Scientist: A methionine on a strand of our target, a Fido domain-containing protein from Gammaproteobacteria, lies against a loop, a strand and a helix of a 93-residue minibinder.

The target sequence is: MIAPPRELQEARNAIKVYDQFDDWSATEEQHLLSAHRLLMSALVDDAGLYRCGNVGVMNNDKVVYMAPPANQVHRLMSNLFAWLKSTNQHPLIVRAVFHYEFEFIHPFSDGNGRMGRLWQSLILSQWRPLLAQLPVESMVHARKIEYYQALNASTRQSDSAPFIEFMLAAILALINDYAGVDTPQVTPPRYPPGHPPGCEPPVSVECRSGAA

The starting binder is: MKLTSFIVDEDPDSGTRTVRFNYEDDEDDYEDEDFYLIYGGLYVNLDPSDSREEIIRKIRRALRYLLRDSGGSDDENEERVDRILAAVLELLQ

How do they meet?

Colleague: That methionine is Met58. The binder's first strand pairs with the target's strand through backbone hydrogen bonds to Asn54, Gly56 and Met58, and its second helix rests alongside. All structures and outcomes here are computed rather than measured, with each effect judged by comparing scores of predicted interfaces.

Scientist: What does the first step, Y23P, do?

Colleague: Binder Tyr23, in the second strand, has no lasting target contact. The variant is inferior by the score. Proline makes no contact either, and binder Asn22 stops resting against target Asp110. Proline lacks a backbone NH and may distort the strand.

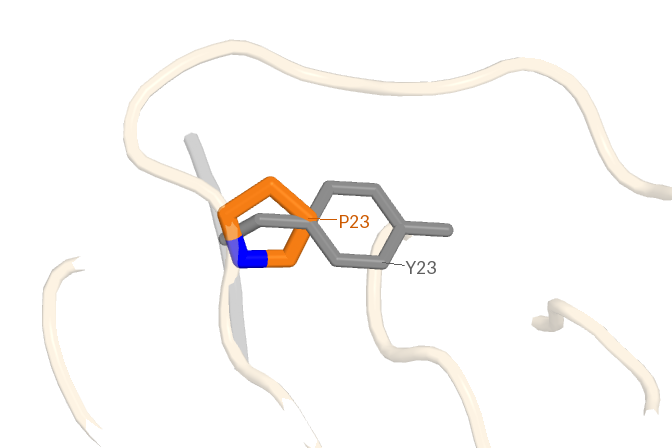
Y23P, with the old side chain gray and the new one orange; target residues, blue in close-ups, are too distant to be drawn here. Throughout, dashed lines are the polar contacts of just the one model drawn; the text follows the consensus of the predictions, so the two can differ.

Scientist: And L3E?

Colleague: Binder Leu3, in a loop, leans on target Met58. Predicted affinity is far lower. The glutamate instead lies against target Tyr148 and hydrogen-bonds to it, apparently a poor trade for nonpolar contact with methionine.

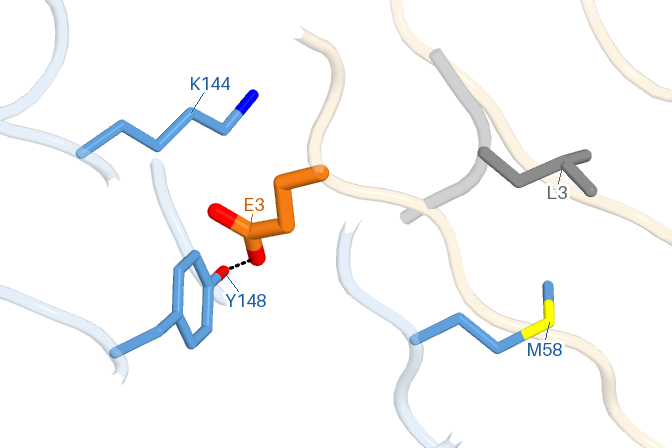
L3E, with the old binder overlaid on the new pose, near target Met58, Lys144 and Tyr148.

Scientist: What about E24R+I84V?

Colleague: Binder loop residue Glu24 forms a salt bridge with target Lys144, while Ile84, in the second helix, touches target Met58 and Asp61. The pair is predicted to destabilize the complex. Arg24 finds no steady partner, Val84 reaches only Met58, and binder Arg20 trades its salt bridge with target Asp110 for a hydrogen bond to Ser109. Either substitution could be responsible.

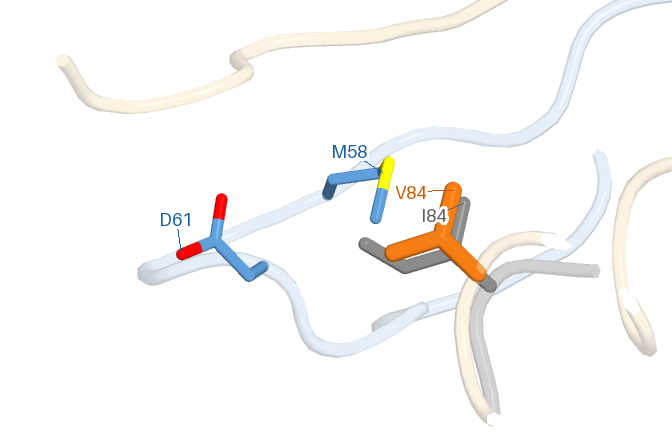
I84V beside target Met58 and Asp61.

Scientist: How does L91E fare?

Colleague: Binder Leu91, late in that helix, covers target Asn54, Val55 and Met66. Predicted affinity is about unchanged. Glutamate keeps the Met66 contact and hydrogen-bonds to Asn54, which may offset the lost packing.

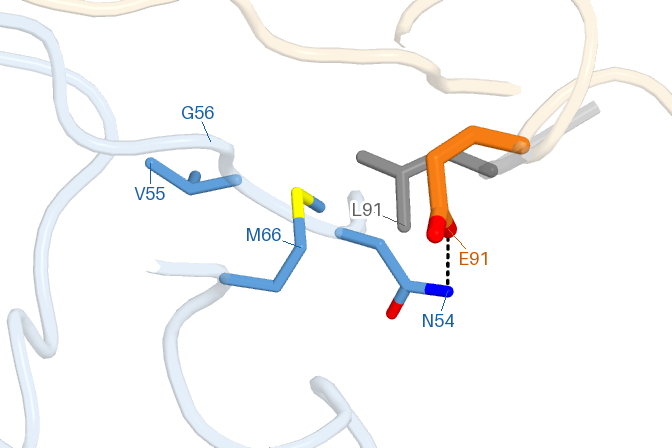
L91E with target Asn54, Val55, Gly56 and Met66.

Scientist: And next door, E90H?

Colleague: Binder Glu90 has no steady partner on the target. The variant is about level by the score. Histidine only grazes target Met66, suggesting a peripheral position.

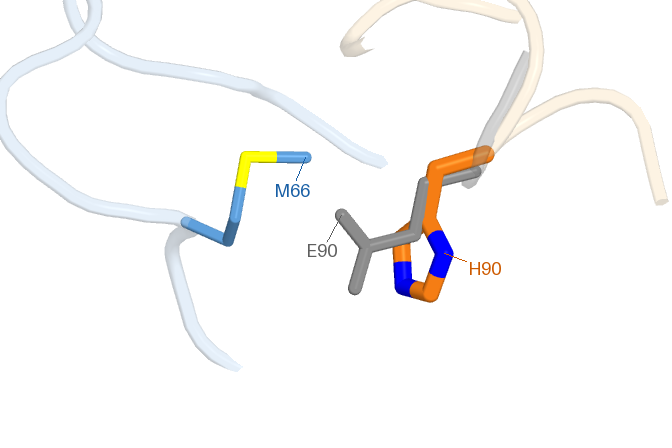
E90H near target Met66.

Scientist: What happens with F6L+I84K?

Colleague: Binder Phe6, in the first strand, pairs its backbone with target Gly56 and lies over Gly56, Met58 and Met66. Binder Ile84 meets Met58 and Asp61. This is expected to be a far weaker binder. It cannot be placed reliably on the target, so its contacts are unknown. Shrinking one nonpolar neighbor of Met58 and charging another may spoil the packing.

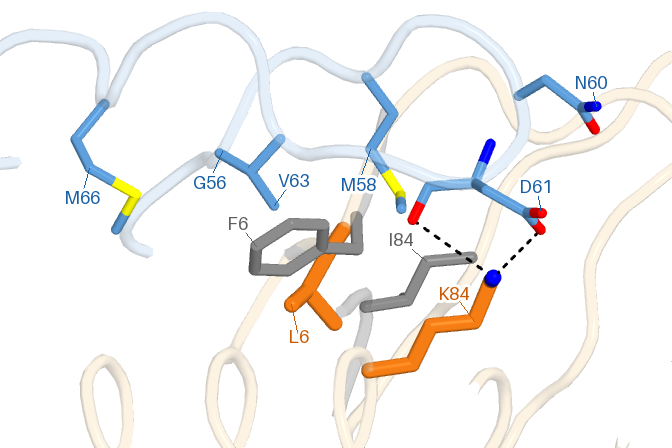
F6L+I84K with target Gly56, Met58, Asp61 and Met66.

Scientist: And K2Q+F6L?

Colleague: Here the same ring is replaced along with binder Lys2, a loop residue near the like charge of target Lys144. Predicted affinity hardly moves. Gln2 brushes target Asn60, and Leu6 keeps the backbone pairing and the Met58 contact. Binder Arg83 gains contact with target Asp61, while Leu91 leaves Asn54 and Val55. Leucine seems tolerable, which casts suspicion on I84K in the previous step without isolating it.

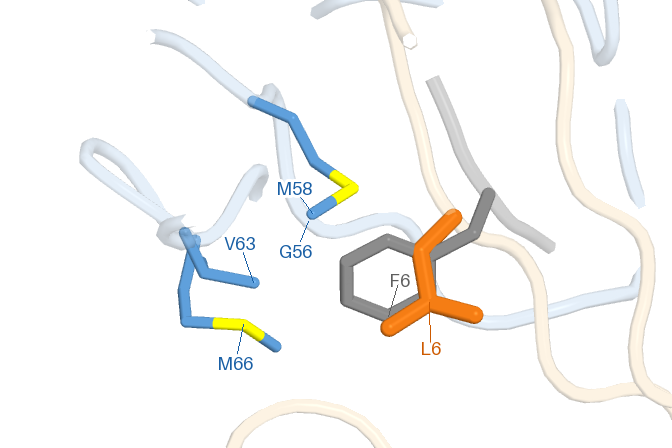
F6L with target Gly56, Met58, Val63 and Met66.

Scientist: What of F6N+I7Q?

Colleague: Beside Phe6 and its methionine contacts, binder Ile7 sits against target Gly53, Val55 and Ser109. The variant is far inferior by the score, with no dependable placement. Polar amides probably suit this largely nonpolar stretch poorly, though their effects cannot be separated.

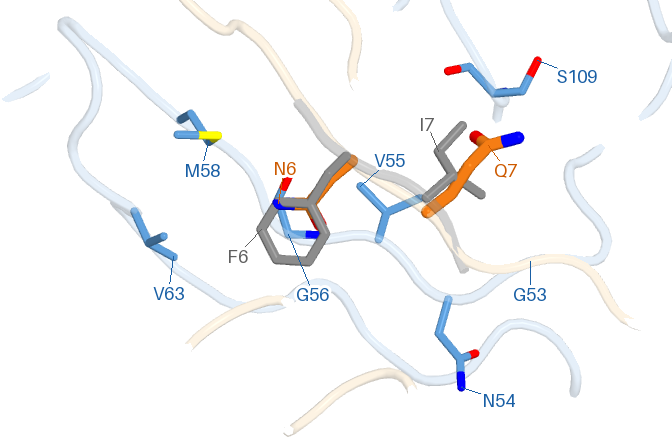
F6N+I7Q overlaid on the earlier design's pose, with target Gly53, Val55, Gly56, Met58 and Ser109.

Scientist: What does R20E+N22Y do?

Colleague: On the binder's second strand, Arg20 forms a salt bridge with target Asp110, while Asn22 touches Asp110 and hydrogen-bonds to the Ser109 backbone. The pair is predicted to destabilize the complex greatly. Neither replacement holds a target contact. Glutamate may be repelled by Asp110, and tyrosine may be too bulky to stand in for asparagine.

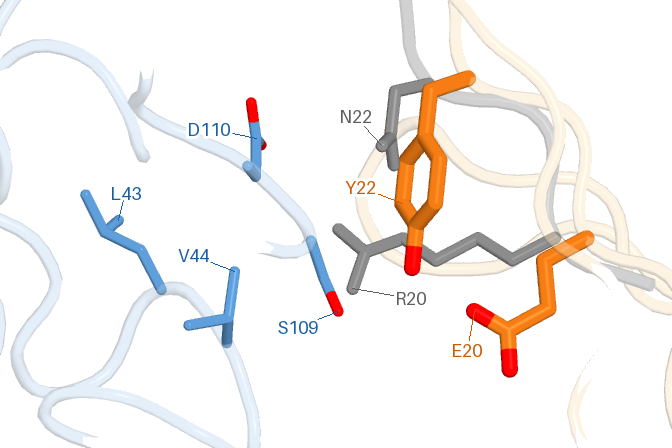
R20E+N22Y with target Leu43, Val44, Ser109 and Asp110.

Scientist: And K2P+Y39I?

Colleague: Binder Lys2 is near target Lys144. Tyr39, in another binder loop, touches target Ala3 and Leu43, and its backbone hydrogen-bonds to Arg6. Predicted affinity is lower. Ile39 retains only the backbone bond, and Pro2 skims target Asp61. Lost ring packing or a stiffened loop could explain it.

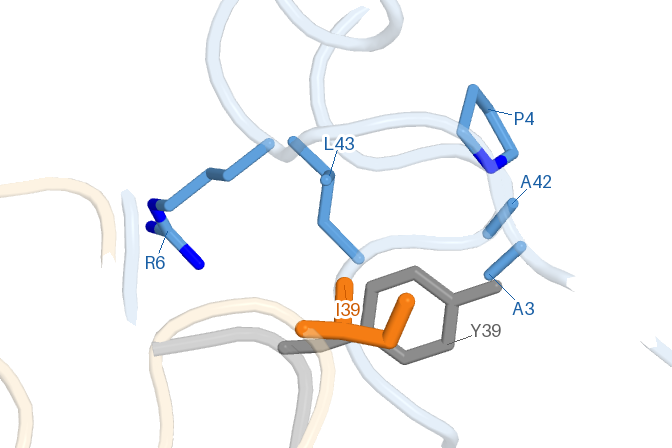
Y39I with target Ala3, Arg6 and Leu43.

Scientist: How about S5P?

Colleague: Binder Ser5, in the first strand, lightly touches target Val55 through Met58, His106 and Ser109. The variant is expected to be a far weaker binder, and its position on the target is uncertain. Proline probably disrupts the backbone shape needed for strand pairing.

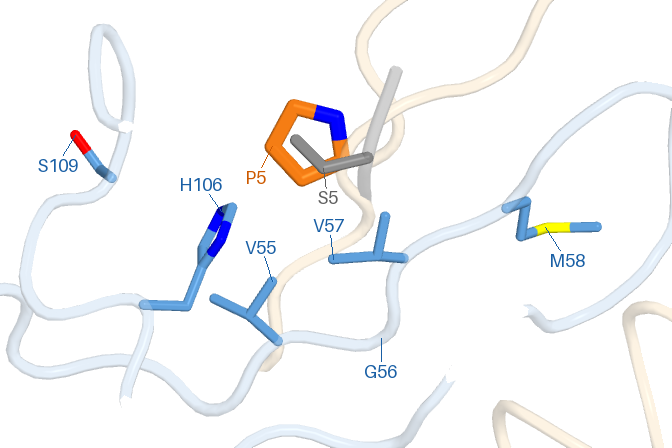
S5P with target Val55 through Met58, His106 and Ser109.

Scientist: And I7M+N22P?

Colleague: Binder Ile7 contacts target Gly53, Val55 and Ser109, and Asn22 engages target Ser109 and Asp110. By the score, the pair is inferior. Met7 preserves the isoleucine's contacts, but Pro22 loses the Ser109 hydrogen bond and scarcely reaches Asp110. Binder Phe6 also leaves Met66, and Glu24 loses its salt bridge. Proline seems the likelier cause, though it is not isolated.

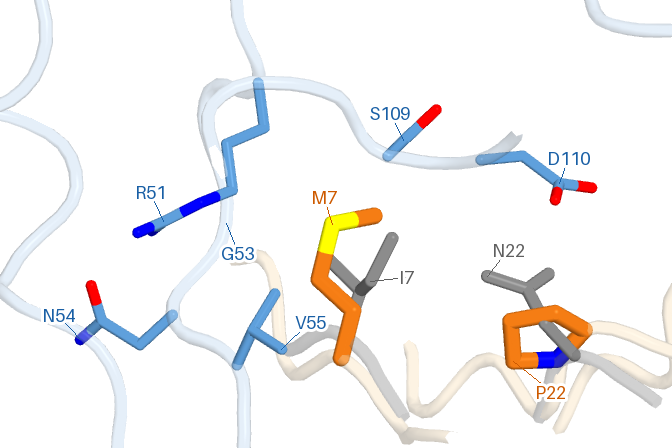
I7M+N22P with target Gly53, Val55, Ser109 and Asp110.

Scientist: What does G41Y do?

Colleague: Binder Gly41, in the fourth strand, has no lasting target contact. Predicted affinity is higher, so this variant replaces the starting design as the running best. Tyrosine lies against target Arg6, Val44 and Asp110 and hydrogen-bonds to Arg6 and Asp110. Binder Arg20 exchanges its Asp110 salt bridge for hydrogen bonds to Ser109. A ring with a polar tip plausibly suits this mixed surface, filling space that glycine leaves empty.

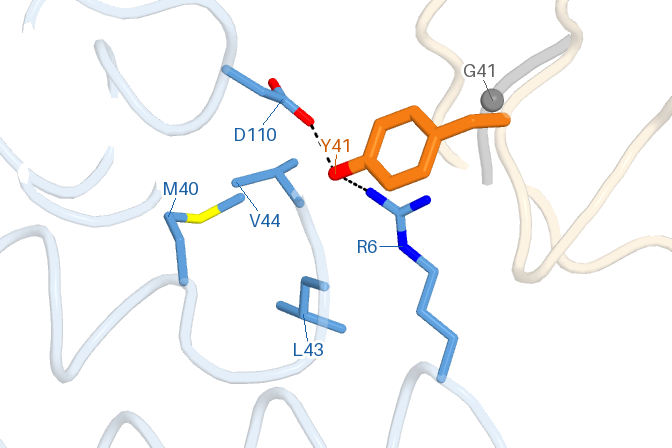
G41Y with target Arg6, Val44 and Asp110.

Scientist: With Tyr41 carried forward, what about K2H+R80Y?

Colleague: Binder Lys2 now brushes target Asn60, and Arg80, in the second helix, rests on target Asp61 and forms a salt bridge with it. The pair is predicted to destabilize the complex. His2 has no steady contact, and Tyr80 touches Asp61 without pairing charges. Binder Ile7 gains target Arg51, while Phe6 loses Met66. The missing salt bridge is a plausible but unproven cause.

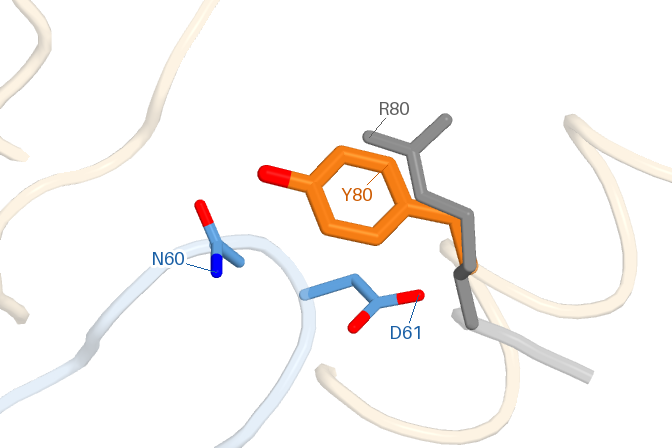
R80Y beside target Asn60 and Asp61.

Scientist: And Y39F?

Colleague: In the running best, binder Tyr39 touches target Pro4, Arg6, Gln9 and Leu43. It hydrogen-bonds to the Pro4 backbone and, through its own backbone, to Arg6. Predicted affinity stays about the same, so the substitution is not kept. Phenylalanine settles against target Pro5, Arg6 and Leu43, suggesting the hydroxyl is dispensable.

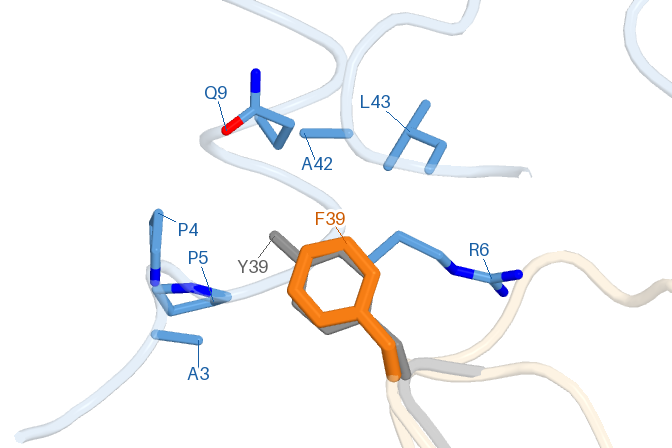
Y39F with target Pro4, Pro5, Arg6, Gln9 and Leu43.

Scientist: What happens with S5N+V8K?

Colleague: Binder Ser5 lightly contacts the target strand and Ser109, and Val8 pairs its backbone with target Asn54. The variant is far inferior by the score. No reliable arrangement emerges, so contacts cannot explain it. Either larger side chain might disturb the paired strands.

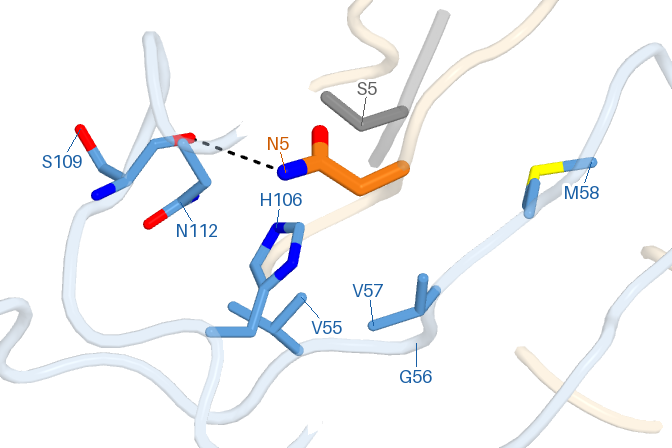
S5N with target Val55 through Met58, His106, Ser109 and Asn112.

Scientist: And Y39R+G71P?

Colleague: Binder Tyr39 has those contacts with target Pro4, Arg6, Gln9 and Leu43, while Gly71, in a binder loop, has no steady ones. This is expected to be a stronger binder and becomes the running best. Arg39 only grazes target Arg6, Ala42 and Leu43, and Pro71 has no lasting contact, so the contacts do not explain the gain. Proline might steady its loop, but neither substitution can be credited alone.

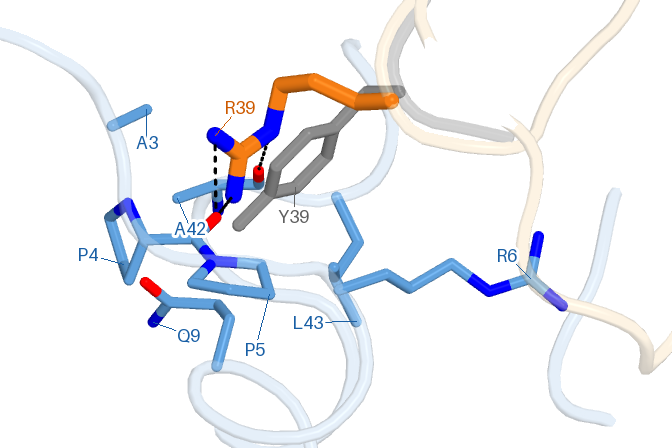
Y39R with target Arg6, Ala42 and Leu43.

Scientist: Which design is best overall?

Colleague: The one carrying Y39R+G41Y+G71P. It is far superior to the start by the score, and its interface is predicted with confidence.

Its sequence is: MKLTSFIVDEDPDSGTRTVRFNYEDDEDDYEDEDFYLIRGYLYVNLDPSDSREEIIRKIRRALRYLLRDSPGSDDENEERVDRILAAVLELLQ

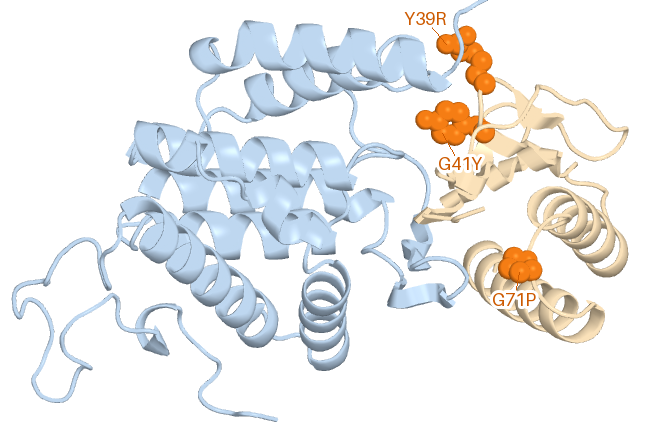
The whole final complex, with the target pale blue, the binder pale orange and the side chains of Y39R+G41Y+G71P as orange spheres.

Scientist: So what does this target want from a binder?

Colleague: The predictions favor an intact strand in which binder Thr4, Phe6 and Val8 pair with target Met58, Gly56 and Asn54. Around it they favor nonpolar side chains: binder Leu3, Phe6 and Ile84 against Met58, and Ile7 against Val55. Leucine appears acceptable at position 6, as does glutamate at 91.

On the flanks they favor polar partners, with binder Arg20 and Asn22 at target Ser109 and Asp110, and binder Arg80 opposite Asp61, although that evidence comes from paired substitutions. The clearest single gain is binder Tyr41, reaching target Val44 and Asp110. Binder Arg39 and Pro71 are supported only together.

The predictions argue against proline in the binder's first two strands and glutamate at position 3. Less directly, they also disfavor lysine at 84, polar amides at 6 and 7, and an acidic side chain facing target Asp110.